# A minibinder for pyridoxamine 5'-phosphate oxidase

The target is pyridoxamine 5'-phosphate oxidase from Planobispora.

Target sequence: MTYSDGDPNGFLDEPHVGVLHAVARTGTLAVPVWYRRAADDISVITSLGSRKGRAISESGRFGLVVSTGYRYVSLEGPVVETRECDFARDLVPMAARYLGGDGGRYAALWRDAVGDDLRVFVMRPEHRYSADVTGEFAALGIRPLPLP

Starting binder sequence: SDIEVFPLSASDYPYDPNDEESKLEALEALAKAIKEIRKEAKKRGLKDVLIKLTDPDGNSLVVDPDSVHAVFLEMLRGGAGELISLANALYSS

Predicted complex (target, then binder):
């Protein structure tokens, strides 16, 4: 049986929730996140005071795993940019990606709820792994599992 | 202690999956709850705040406040079990 990786960038562009992982002093941290892709880079929005914000700041790296059961993309690499989170440029488009609409209503509430120490961390993947077994299941006559 | 875990139940923020305004209202209520938790934590002098978010099936995940929205949406879509299993597999290595 041969597995394919399909269109990994197309999969990443769909608004799936990913799992961020980073090395912390207490071991590997892994938490759900919203993310955006721009070219080859992955960005996340994170409070500096959070466990993931501290882990990324200290290690200078994070990984992202996006999986739906049929498809899987795993990326890991160095942070190449850290910047203050801009409401219109960063927070609104992130909210719109996952919730639809213009994103501004929820973005304002998000900022208000979690404080004003939000940063954008941009990671450039050094390691990429992917698989998509949807075609293999179809070729075997097996109905694919529901996607989230 | 310098850190405290505050519980939230996803079932306290119900929405109608066929009504986008209902979904946004639930997220708004959740954001307000997080803000009140952070205000209370500040009054107590806590250094860190964590949220234990629990779905109706009893699955739970402990996250920082800025990740609660991502987990909440997956819990309401019925996808939280897979997401939580992945996070735990990565964490427990």
């Amino acid at each position: 049986m041969t597995y394919s990786d399909g269109d990994p960038n197309g999969f990443l562009d769909e608004p799936h929730v990913g799992v961020l992982h980073a090395v912390a002093r207490t071991g590997t941290l892994a938490v759900p996140v919203w993310y955006r892709r721009a070219a080859d880079d992955i960005s996340v929005i994170t409070s500096l005071g959070s466990r993931k914000g501290r882990a990324i700041s200290e290690s200078g790296r994070f990984g992202l795993v996006v999986s739906t059961g049929y498809r899987y993309v795993s990326l890991e690499g160095p942070v190449v940019e850290t910047r203050e989170c801009d409401f219109a440029r960063d927070l609104v488009p992130m909210a719109a990606r996952y919730l639809g609409g213009d994103g501004g209503r929820y973005a304002a509430l998000w900022r208000d709820a979690v404080g004003d120490d939000l940063r954008v961390f941009v990671m450039r993947p050094e390691h990429r792994y992917s698989a998509d077994v949807t075609g293999e299941f179809a070729a075997l006559g097996i109905r694919p599992l529901p996607l989230p | 202690s310098d850190i405290e875990v505050f519980p939230l139940s996803a079932s306290d923020y119900p929405y109608d999956p066929n009504d986008e305004e209902s979904k946004l209202e639930a997220l708004e209520a959740l954001a307000k709850a997080i803000k009140e938790i952070r205000k209370e934590a500040k009054k107590r002098g806590l250094k860190d705040v964590l949220i234990k978010l629990t779905d109706p099936d009893g699955n739970s995940l402990v996250v920082d406040p800025d990740s609660v929205h991502a987990v909440f949406l997956e819990m309401l879509r019925g996808g939280a079990g897979e997401l939580i299993s992945l996070a735990n597999a990565l964490y427990s290595s």

All structures and effects described here come from computation, not from experiment.

## The hydrophobic surfaces

The first step mutates binder L83→F, in helix 3, where the leucine rests against target V17 and P32. The variant is predicted to bind more weakly than the parent. Phenylalanine reaches the same residues, but binder V62 loses its backbone hydrogen bond to target R51, and A70 leaves target P32. The bulky ring may displace its neighbors.

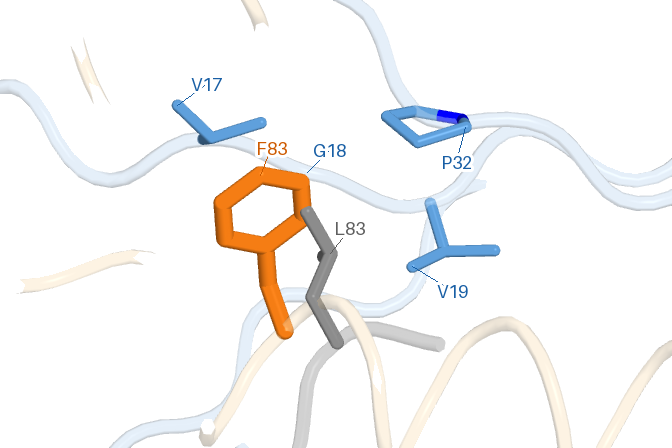
Binder L83→F near target V17, V19 and P32, with the old side chain gray, the new one orange and target residues blue. Here and below, any dashes link polar atoms that lie close in one sampled model; the text counts only contacts that most of the models share.

Binder A31, in helix 1, touches target L109. With A31→I, predicted binding improves, and this variant becomes the parent. Isoleucine keeps L109 and extends to target Y106 and A113, probably filling hydrophobic space that alanine's methyl group leaves empty.

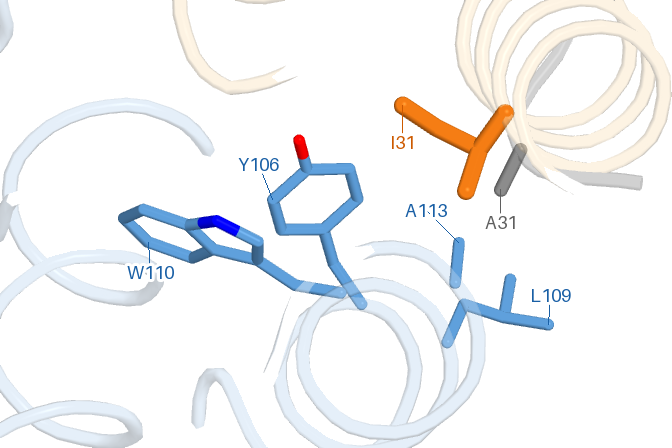
Binder A31→I with target Y106, L109, W110 and A113.

## Around the target's arginines

Binder L50, in strand 2, lies against target R51. Given L50→P, the model expects diminished binding. Proline only grazes R51, and the salt bridge from binder K35 to target D112 disappears. Proline has little reach and no backbone NH, so it may disturb the strand as well as the contact.

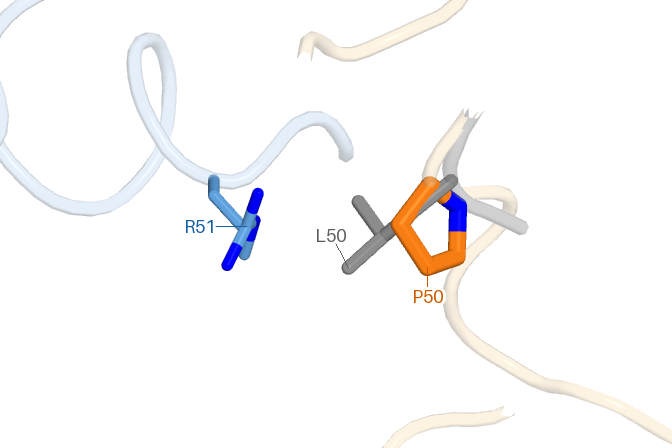
Binder L50→P beside target R51.

Binder E28, in helix 1, forms a salt bridge with target R105 and packs against both R105 and L109. E28→R is expected to weaken the complex. Arginine retains only the L109 contact, and its positive charge probably repels R105.

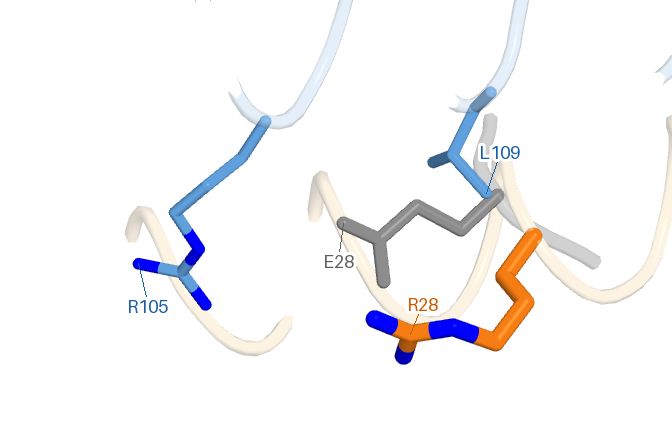
Binder E28→R with target R105 and L109.

E28→G removes the side chain that meets target R105 and L109. The prediction flags a loss of affinity. Glycine forms no salt bridge and hardly reaches L109, and its flexibility may also loosen the helix.

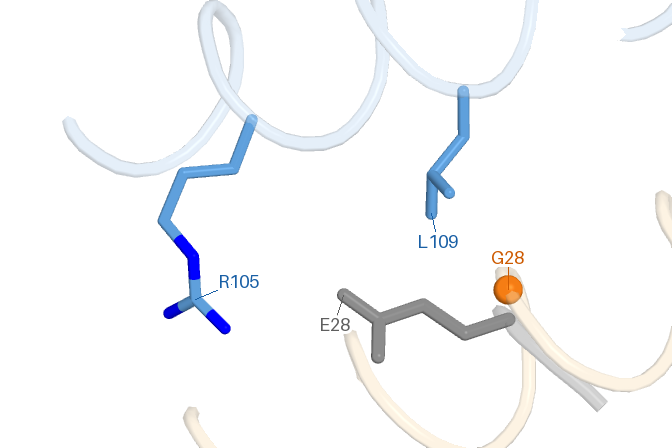
Binder E28→G with target R105 and L109.

E28→D shortens the partner of target R105 while keeping its charge. This variant's modelled hold on the target is weaker than the parent's. Aspartate touches L109 but makes no bridge to R105, suggesting that the position needs glutamate's length as well as its charge.

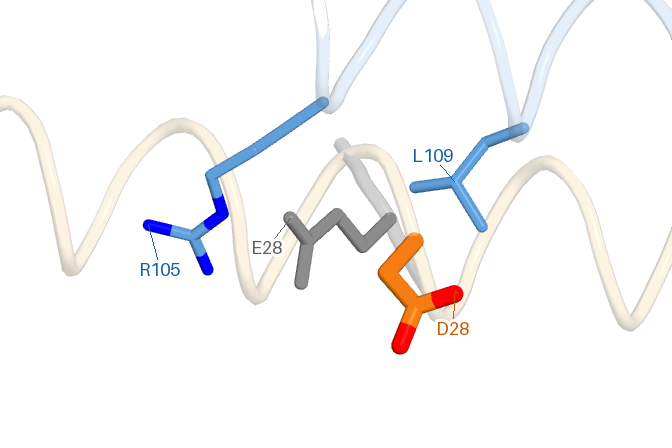
Binder E28→D with target R105 and L109.

## The periphery of the interface

Binder S85, in helix 3, has no persistent contact with the target. With S85→Y, predicted binding holds about steady, and the parent is retained. Tyrosine finds no lasting partner either, although binder E82 now touches target L147. Added bulk seems to matter little where it does not engage the target.

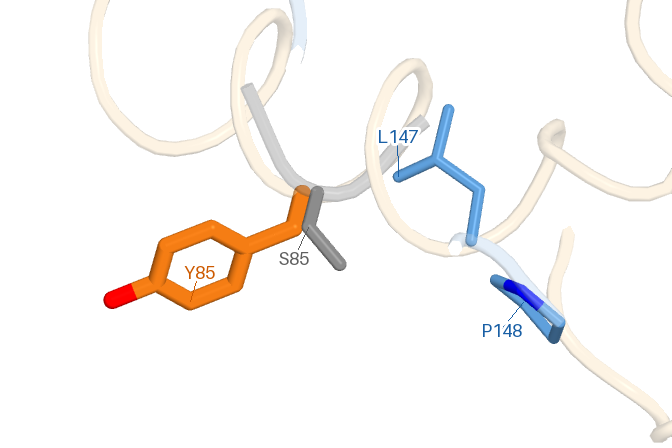
Binder S85→Y with target L147 and P148.

The next step, L50→I, replaces the binder leucine that leans on target R51 with its isomer. The model expects poorer binding. Isoleucine still touches R51, while binder D66 stops packing against target S47. The contacts offer no clear explanation, though branching nearer the backbone may alter the fit.

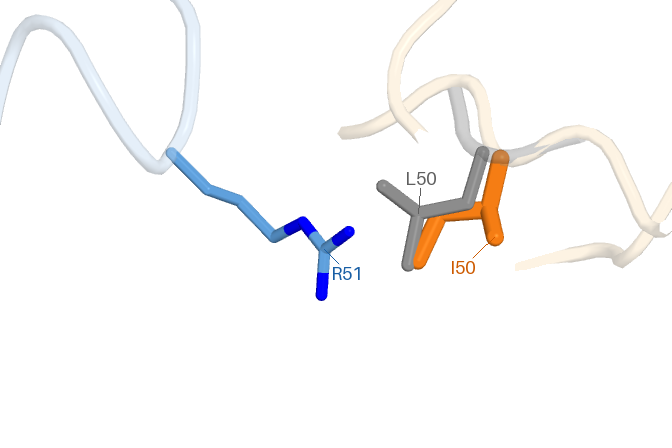
Binder L50→I beside target R51.

L50→Y puts an aromatic ring in place of the same leucine beside target R51. It is expected to weaken the complex. Tyrosine keeps the contact and binder D64 gains a salt bridge to target K52, but binder V62 loses its backbone hydrogen bond to R51. Together, the substitutions at this position suggest that leucine's particular shape matters.

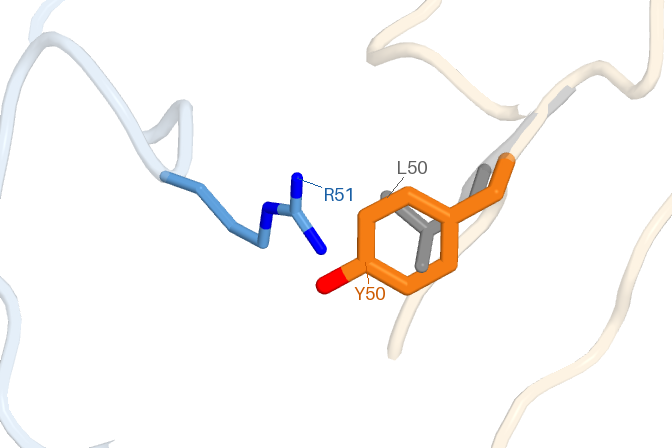
Binder L50→Y beside target R51.

## The central loop and helix 2

Binder S67, in the loop before helix 2, hydrogen-bonds to target K52. For S67→F, the prediction is a large loss of affinity. Phenylalanine gives up that bond and packs against target V33, while binder K35 and R38 lose contacts with target D112, A113 and V114. A large ring at this small polar site probably shifts the binder enough to disturb helix 1.

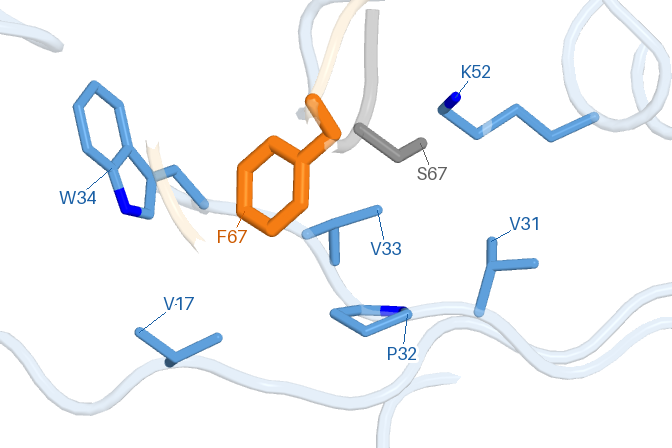
Binder S67→F among target V17, P32, V33, W34 and K52.

Binder H69, in helix 2, sits against the target aromatics W34, Y106 and W110. The H69→P variant is predicted to bind less tightly than the parent. Proline touches the same residues, so contacts alone do not explain the result. Histidine's flat, polar ring may suit this cluster better, and proline may constrain the backbone unfavorably.

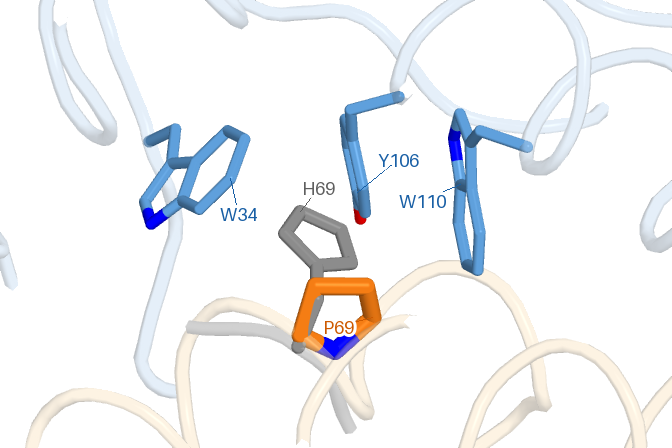
Binder H69→P with target W34, Y106 and W110.

## Helix 3 and the target's strands

Binder L83 packs against target V17 and P32. With L83→Q, predicted binding weakens sharply. Glutamine makes no stable contact, and binder L61 also comes away from target P32. A polar amide probably suits this hydrophobic patch poorly; given the phenylalanine result, both size and hydrophobicity appear to count.

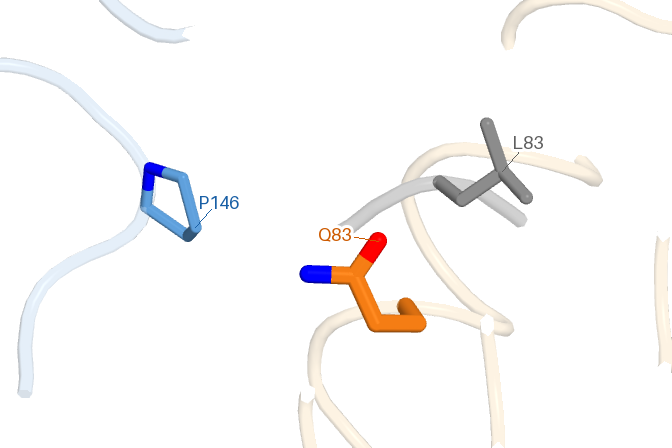
Binder L83→Q with target P146, showing the old binder superimposed on the new pose.

In the parent, binder Y91 rests on target L29, near the end of helix 3. Given Y91→E, the model expects improved binding, and the mutation is carried forward alongside I31. Glutamate keeps L29, packs against target A30 and hydrogen-bonds to its backbone. Binder A87 and L90 also gain contacts with target A30 and H21, respectively. The new bond and a closer-seated helix plausibly outweigh the loss of the salt bridge between binder K35 and target D112.

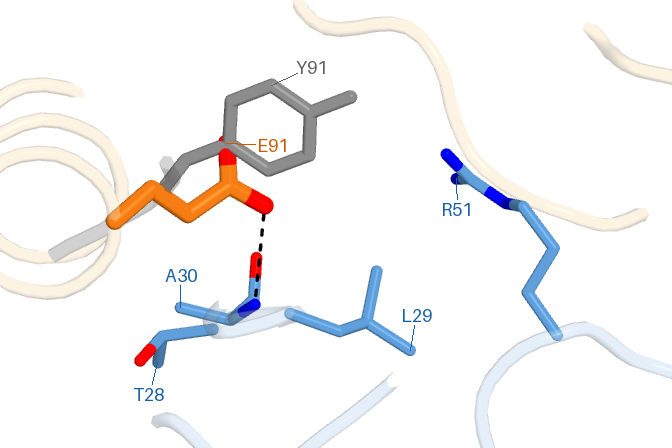
Binder Y91→E with target T28, L29, A30 and R51.

## The packing of helices 2 and 1

Binder V71, in helix 2, touches target P32. V71→I is expected to strengthen the complex, and this variant becomes the parent. Isoleucine has the same partner, but its extra carbon may fit more snugly against the proline ring. Other contacts shift, including a restored bridge from binder K35 to target D112, so the gain may not be purely local.

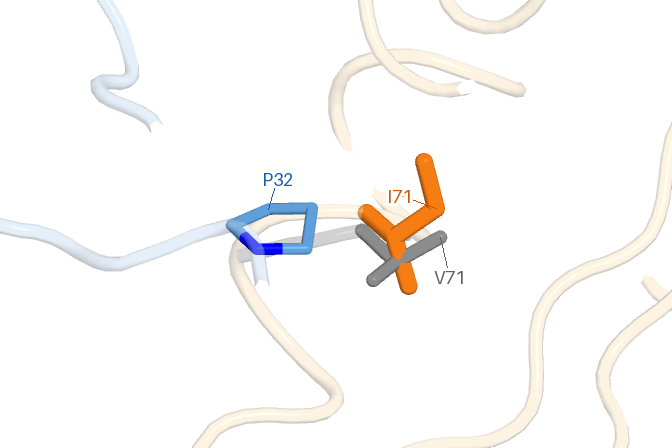
Binder V71→I beside target P32.

In this parent, binder E28 still pairs with target R105 and touches L109. E28→K is flagged for a large drop in predicted affinity. Lysine keeps L109 but loses the salt bridge, and binder I31 and P65 leave target V114. As with arginine, repulsion from R105 is a likely cause, and the parent stands.

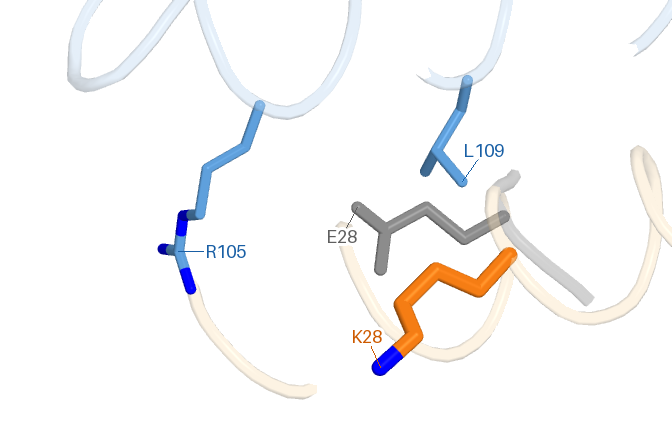
Binder E28→K with target R105 and L109.

## What the target asks of a binder

The best design combines A31→I, Y91→E and V71→I. It is predicted to bind far better than the starting design, with a confidently modelled interface.

Final binder sequence: SDIEVFPLSASDYPYDPNDEESKLEALEALIKAIKEIRKEAKKRGLKDVLIKLTDPDGNSLVVDPDSVHAIFLEMLRGGAGELISLANALESS

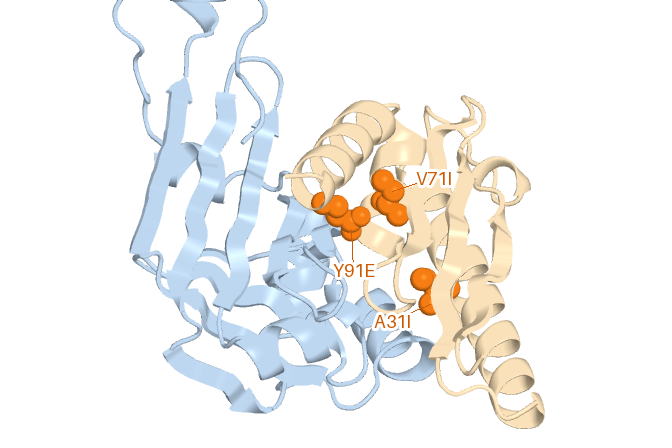
The final complex, with the target pale blue, the binder pale orange and side chains that differ from the start shown as orange spheres.

Along binder helix 1, the predictions favor isoleucine at 31 against target Y106 and L109, and glutamate at 28 to reach target R105. Binder E21, K35 and R38 form flanking salt bridges in the model, though no step tests them directly.

In the center, the predictions favor binder L50 beside target R51, the small polar S67 at target K52, and H69 against the aromatic cluster. The target surface around V17, V19 and P32 appears to prefer aliphatic side chains, with isoleucine at binder position 71 and leucine at 83. At 91, glutamate is favored, offering a hydrogen bond to the backbone of target A30.

The changes to avoid, by these predictions, are a positive or shortened side chain at 28, proline at 50 or 69, isoleucine or tyrosine at 50, phenylalanine at 67 or 83, and a polar amide at 83. Modest increases in size are favored where there seems to be room, whereas none of the added aromatic rings improves predicted binding.